Shaping a nanobody against the ATP synthase epsilon chain

Target, the epsilon chain from Hyphomicrobiales: MAELFQFELVSPERQLLSAHVAEVVVPGVEGEFGVLKDHSPLVSTINPGILKVRNDDGGWVEYFVRGGFAEISSGVLSVLAEQAVPVTEISAEQLDLAIRNAEEDLADAKDDNAKQKAEMTLSQLRDVAEALKSA

Starting nanobody: EVQLVESGGGLVQAGGFLRLSCELRGSTLKAFGIAWFRQAPGKEREFVAGMAIFPEYAEFVKGRFTISRDNAKSTVYLQMSSLKPEDTAIYFCARSERVLGFSKVADQAYWGRGTQVTVSS

The two are predicted to dock like this:
């Protein structure tokens, strides 16, 4: 059975979650990393991507996050996201349009930085679309 | 046809507050972003705040303005507080062609007629 730890997910607009959870998968700047109870302290910048939370009943809840950082201190994982929204609050129409926006940005990219940003965004949005179909 | 109807503008003293509304007619709000822009006399139209998947704010209004939406009423609200004389402008709402990165004037498909906000010192 999963052991629980305190998790906080906050954006400037609202607190999205404050609960005891079994696991959180964080889209860190140096790669995805999983957090379980008793994880070592750390601070990591987060990439745009899917933050996944496993609840005490074994179910998963997913959040689309962009920017900010994750901190593990005193047994608490805090994610302070610049932007965050539950994946279930993104409509299929918004998601389709966002994918088109990223495809247009990729096609219009004039330098490597713009191209890489558009490719990363497109990859992340496609992952969100897959997550919605699997739910 | 798509129409955007702004309301809530007016005259207010510095430090005051106003709540602007943008009602979207002829389309569902759930699918698209709504952005607020403003234009002061002699200046170019500039992004203020917008709401699609995420709320977005210009740096000059961060912490003072809050955007929200009511999908049942197809309306986006801009709550403006701690108003300054520099906030004096015509405020326009617009429906964006985009839901990510929509702060450019060129990203907007439809514009409202604007509502005047005047902040006296």
């Amino acid at each position: 059975m999963a052991e629980l730890f305190q998790f906080e997910l906050v954006s400037p607009e609202r607190q999205l979650l404050s609960a005891h959870v079994a696991e959180v998968v964080v889209p860190g700047v140096e790669g995805e990393f999983g957090v379980l109870k008793d994880h070592s302290p750390l601070v990591s910048t987060i990439n745009p991507g899917i933050l996944k939370v496993r609840n005490d009943d074994g179910g998963w809840v997913e959040y689309f996050v962009r920017g900010g950082f994750a901190e593990i201190s005193s047994g608490v994982l805090s994610v302070l996201a610049e932007q965050a929204v539950p994946v279930t609050e993104i409509s299929a129409e918004q998601l389709d349009l966002a994918i088109r926006n990223a495809e247009e940005d990729l096609a219009d990219a004039k330098d490597d930085n713009a191209k890489q940003k558009a490719e990363m965004t497109l990859s992340q949005l496609r992952d969100v679309a897959e997550a919605l179909k699997s739910a | 046809e798509v129409q955007l109807v702004e309301s809530g503008g007016g005259l207010v003293q510095a430090g005051g507050f106003l709540r602007l509304s943008c009602e979207l007619r002829g389309s569902t709000l759930k699918a698209f972003g709504i952005a607020w822009f403003r234009q002061a006399p002699g200046k170019e139209r500039e992004f203020v705040a917008g709401m699609a998947i995420f709320p977005e704010y210009a740096e000059f209004v961060k912490g003072r303005f809050t955007i929200s939406r009511d999908n049942a009423k197809s309306t986006v609200y801009l709550q403006m507080s701690s108003l300054k004389p520099e906030d004096t402008a015509i405020y326009f709402c617009a429906r964006s062609e985009r839901v990510l990165g929509f702060s450019k004037v060129a990203d907007q498909a439809y514009w409202g007629r604007g509502t005047q906000v005047t902040v006296s010192s």

The site combined a helical face (target E93, Q94, L95, L97, A98, N101 and D105), a patch of strands (target F64, R66, Q83, A84 and V85) and loop residues (target E13, I90 and S91). At the start, the binder's CDR1 and CDR3 met the helical face, while CDR2 reached the strands. Numbering is sequential along each chain and follows no antibody scheme. All structures and binding effects here were predicted, not measured.

1. Y57R+L100I changed Y57 in CDR2, which grazed target E13, and L100 in CDR3, which rested on target A98. With both mutations made, predicted binding was comparable to that of the start, which remained the running best. R57 formed a salt bridge with target E13, and I100 extended to target N101 and A102. Packing against target A84, E93 and L97 was lost elsewhere, perhaps cancelling these gains.

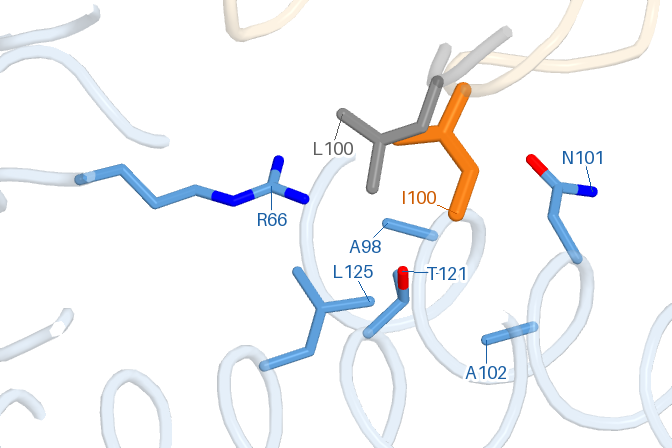
L100I near target A98, N101 and A102, with the old side chain gray, the new one orange and target residues blue. Dashes in these pictures mark polar contacts in a single prediction; the discussion ignores those that don't recur across predictions.

2. I53H replaced a CDR2 isoleucine that lay against target I90 and Q94. The short version: likely much worse binding. The mutant could not be placed reliably on the target. A polar ring was probably a poor substitute for a branched hydrocarbon beside target I90.

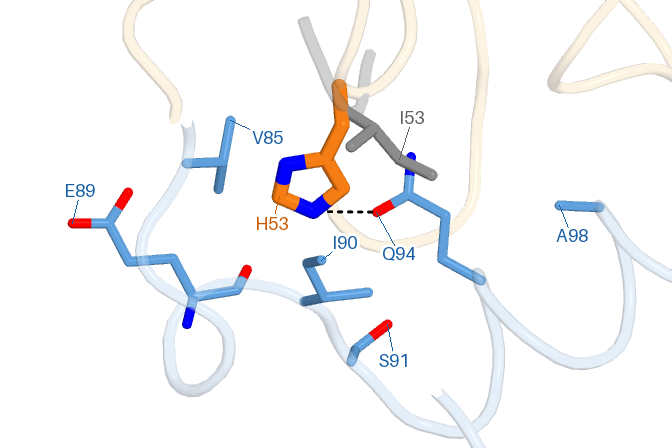
I53H with target V85, I90 and Q94.

3. A31H enlarged a CDR1 alanine that touched target E93. This mutant was predicted to perform on par with the running best and was not kept. H31 held that contact and added a hydrogen bond to target S91, but binder F32 left target L97, which may have made it an even trade.

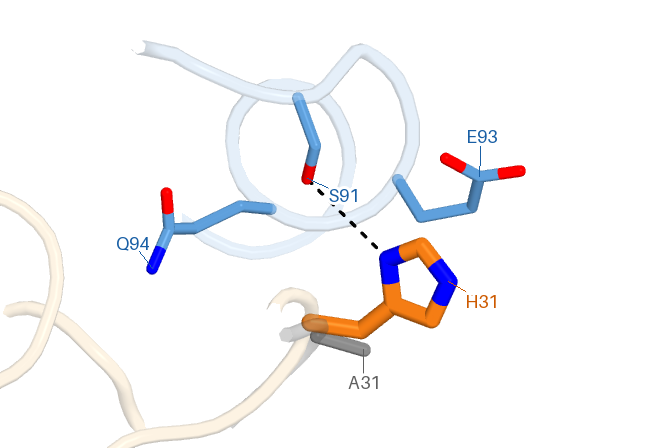
A31H with target S91, E93 and Q94.

4. F32Y+V99A altered F32 in CDR1, which touched target L97, and V99 in CDR3, which met target L97 and A98 and made a backbone hydrogen bond to target N101. With this pair, binding was expected to be better, and the mutant became the running best. Both new residues preserved those contacts, while binder K30 and Y57 gained hydrogen bonds to target S91 and E13, respectively. The loops may have settled more favorably, though neither mutation could be credited alone.

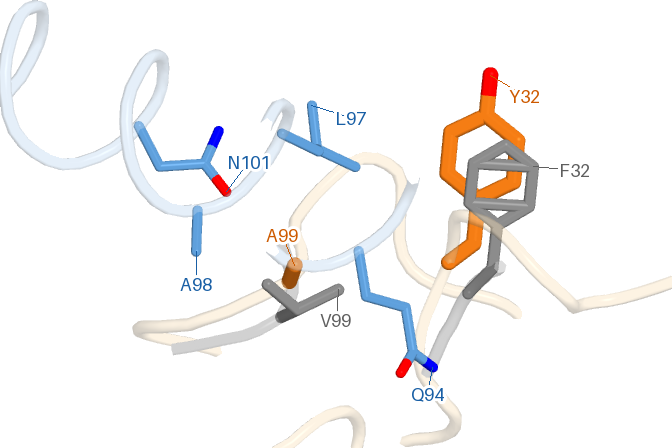
F32Y+V99A with target Q94, L97, A98 and N101.

5. A52R+I53L+L100D changed A52 in CDR2, which brushed target Q94; I53, which contacted target I90, Q94 and L95; and L100, which lay on target A98 and N101. In short, predicted binding was far worse. No dependable model of the complex emerged. Arginine may have crowded the site, or aspartate brought charge where a nonpolar group had been, but the effects could not be separated.

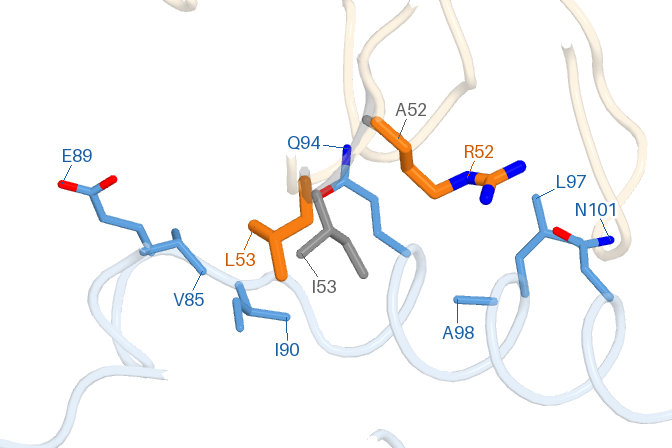
A52R+I53L laid onto the earlier design's pose, near target V85, I90, Q94 and L97.

6. L29V shortened a CDR1 leucine in marginal contact with target Q94. The mutant was computed to perform worse than the running best. V29 remained peripheral, but binder F54 lost its packing against target V85, as did Y57 against target E13, although K30 gained some against target S91. The effect was therefore probably indirect, through the seating of the loops.

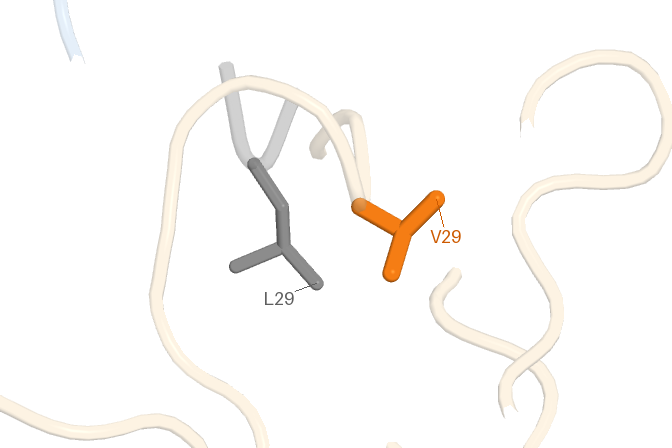
L29V, with the old binder laid onto the new pose and no target residue close enough to draw.

7. L29Y+F54Q+R98Y changed the same peripheral leucine; F54 in CDR2, which covered target F64, Q83 and V85; and R98 in CDR3, which touched target N101 and formed a salt bridge with target D105. With these mutations, binding was likely to be far poorer. The binder's placement was too uncertain to assign contacts. Removing both an aromatic ring from the strand patch and a complementary charge from the helical face was a plausible cause.

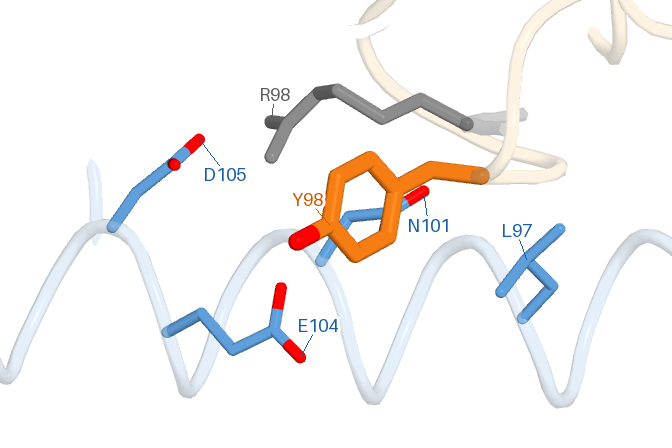
R98Y laid onto the earlier design's pose, with target L97, N101, E104 and D105.

8. A31H+A52N+P55R replaced A31, which skimmed target E93, Q94 and L97; A52, which lightly touched target Q94; and P55 in CDR2, which met target E13 and made a backbone hydrogen bond to target Q83. The short version: likely no change, so the running best stood. H31 and N52 hydrogen-bonded to target S91 and Q94, respectively, and R55 formed a salt bridge with target E13. However, binder K30 lost its bond to target S91, and Y32 and F54 lost packing against target L97 and V85. New polar pairs must also compete with water, which may have limited their value.

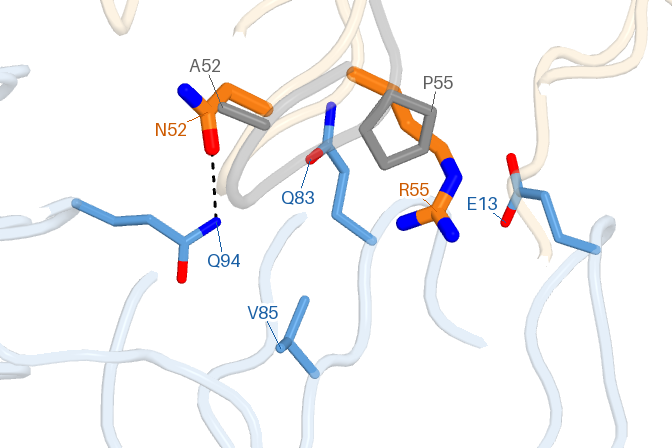
A52N+P55R with target E13, Q83, V85 and Q94.

9. A99F placed a large ring where alanine had fitted against target L97 and A98, with a backbone hydrogen bond to target N101. The mutant was predicted to perform far worse than the running best. It had no trustworthy bound arrangement, suggesting too little room for a ring against the helix.

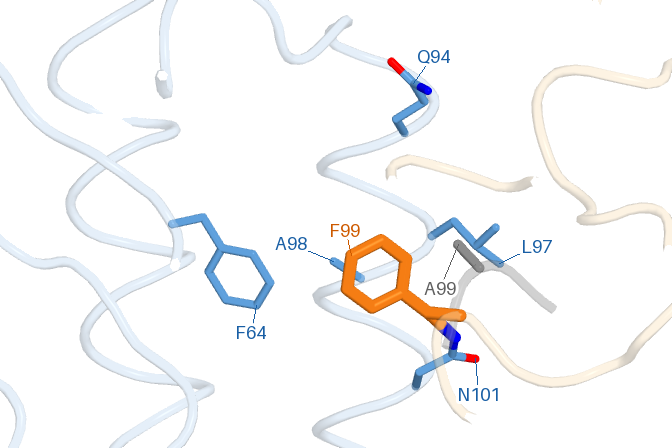
A99F with target F64, Q94, L97, A98 and N101.

10. A99V+L100F changed that alanine, on target L97 and A98, together with the leucine on target A98 and N101. With both made, modelled binding was much poorer. V99 retained the alanine's contacts, and F100 additionally reached target F64 and R66, but binder K30 and Y57 lost their hydrogen bonds to target S91 and E13. Extra bulk in CDR3 may have displaced the other loops.

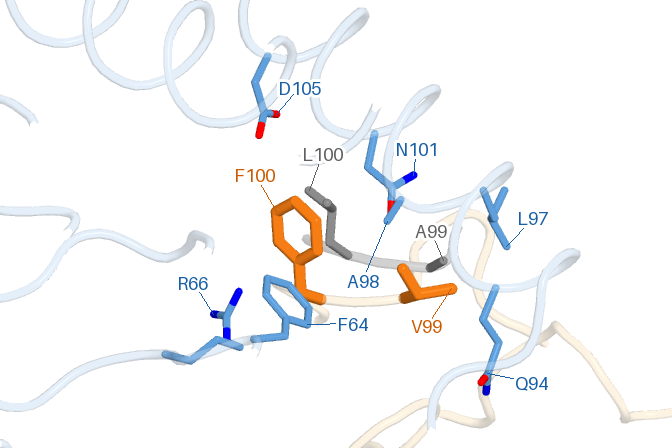
A99V+L100F with target F64, R66, L97, A98 and N101.

11. I53F+A99Y put aromatic rings in place of I53, nestled among target I90, Q94 and L95, and A99, next to target L97 and A98. In brief, binding was likely far worse. No convincing complex was obtained. Crowding at binder position 99 would agree with A99F, so little could be learned about I53F itself.

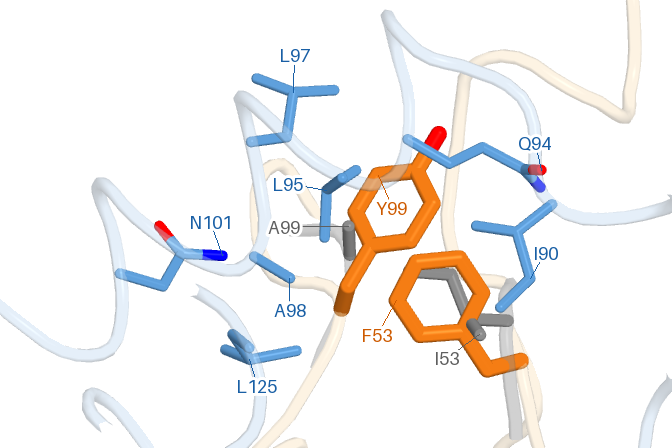
I53F+A99Y with target I90, Q94, L95, L97 and A98.

12. A52G+P55T changed A52, at the edge of target Q94, and P55, which touched target E13 and made a backbone hydrogen bond to target Q83. The mutant was predicted to outperform the running best and replaced it. G52 still only grazed target Q94, T55 stayed on target E13, and binder E56 now supplied a hydrogen bond to target Q83. Binder A99 reached target Q94, while K30 lost its bond to target S91 and L100 left target A98 and N101. Adding glycine and removing proline may have freed CDR2 to adjust, though the contacts alone did not explain the gain.

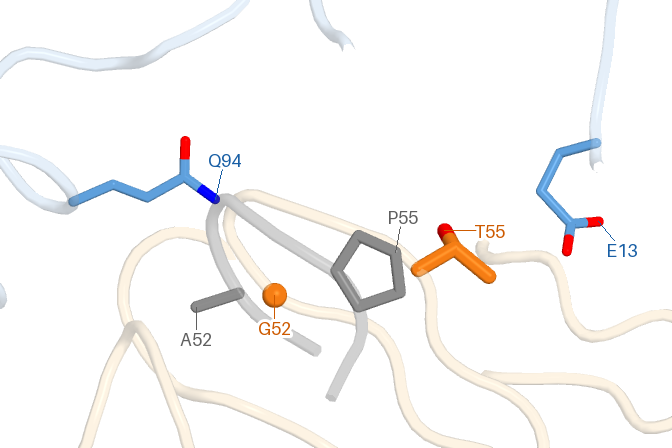
A52G+P55T with target E13 and Q94.

13. A99T modestly enlarged the alanine, which by then contacted target Q94, L97 and A98 and retained its backbone bond to target N101. With threonine there, binding was expected to be better, and the mutation was carried forward. T99 gave up target A98 and N101, but held target Q94 and L97 and hydrogen-bonded to the backbone of that glutamine. Binder K30 and Y32 gained backbone hydrogen bonds to target S91 and Q94, and I53 reached target L95. Threonine resembles valine in size, so its hydroxyl was the likely advantage.

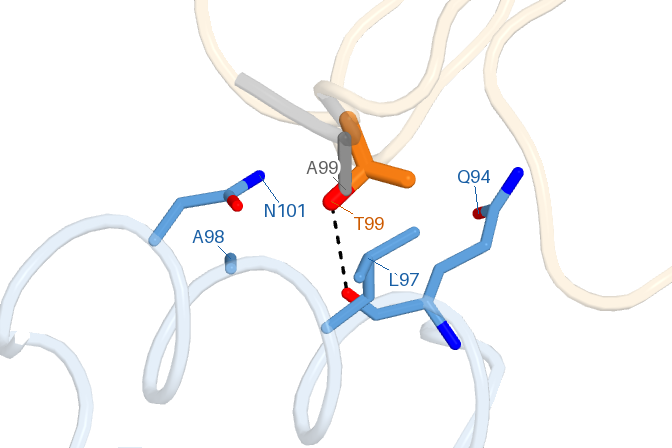
A99T with target Q94, L97, A98 and N101.

14. L29V+K30S+E97D changed L29, which had no consistent partner; K30 in CDR1, which lay on target E93 with a backbone hydrogen bond to target S91; and E97 in CDR3, which had a backbone hydrogen bond to target N101. The short version: likely better binding, and a new running best. The backbone bonds persisted, V29 brushed target Q94, and S30 hydrogen-bonded to target E93. That bond may have helped, but K30S was never tested alone. Since L29V had been unfavorable earlier, its cost was presumably either outweighed or dependent on its surroundings.

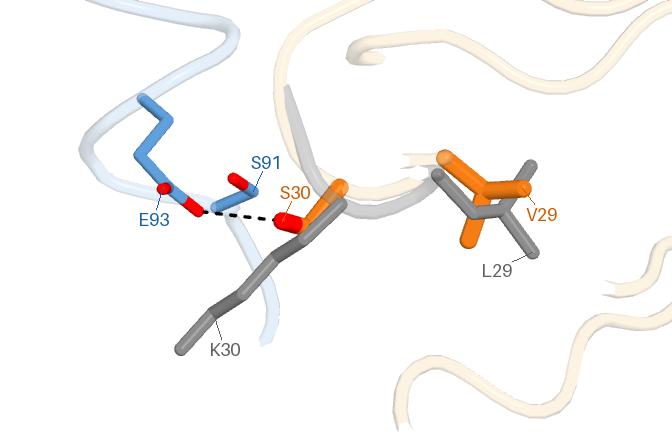
L29V+K30S with target S91 and E93.

15. S30E+T55P+T99V replaced S30, bonded to target S91 and E93; T55, now only glancing off target E13; and T99, which touched target L97 and bonded to the backbone of target Q94. The mutant was predicted to perform far worse than the running best. E30 made a backbone hydrogen bond to target Q94 instead, while P55 and V99 recovered backbone bonds to target Q83 and N101. Other polar contacts appeared, but binder Y32 lost target Q94 and L97, and binder D97 lost target N101. Plausible causes were the missing hydroxyls at binder positions 30 and 99 and a negative charge near target E93.

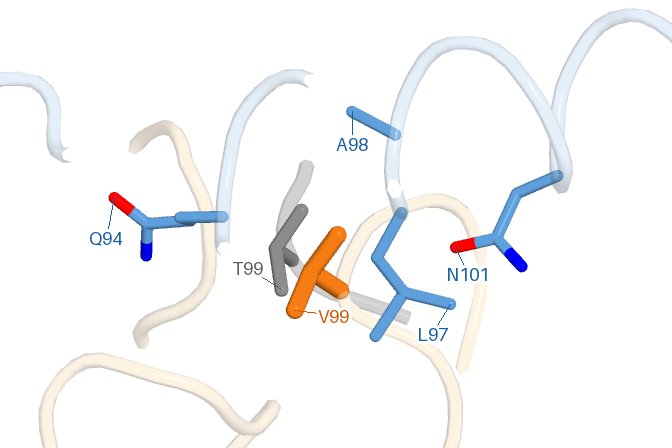
T99V with target Q94, L97, A98 and N101.

The overall best was mutant 14, which differed from the start by L29V+K30S+F32Y+A52G+P55T+E97D+V99T. Its predicted binding was far better than that of the start, and its interface was modelled with confidence.

Final nanobody: EVQLVESGGGLVQAGGFLRLSCELRGSTVSAYGIAWFRQAPGKEREFVAGMGIFTEYAEFVKGRFTISRDNAKSTVYLQMSSLKPEDTAIYFCARSDRTLGFSKVADQAYWGRGTQVTVSS

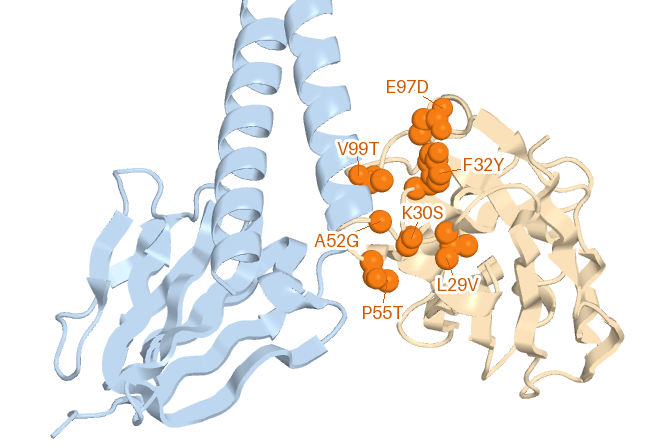
The whole final complex, with the target pale blue, the binder pale orange and side chains that differ from the start as orange spheres.

The predictions favored a hydrophobic center in CDR2: aliphatic I53 against target F64, I90, Q94 and L95, and aromatic F54 across the strand patch. Beside them, binder E56 bonded to target Q83 and Y57 lay on target E13, with G52 and T55 favored as a pair. Against the helical face, binder position 99 did best with a small side chain, particularly a threonine able to bond to the backbone of target Q94. The best design also placed a small polar S30 at target S91 and E93, an aromatic Y32 on target L97, a backbone bond from D97 to target N101, and a positive R98 opposite target D105.

The predictions argued against histidine at binder position 53 and aromatic rings at 99. On the less certain evidence of combined mutations, they also disfavored glutamate at 30, aspartate or phenylalanine at 100, and giving up F54 and R98. Added hydrogen bonds and salt bridges did not reliably improve predicted binding when existing contacts were lost elsewhere.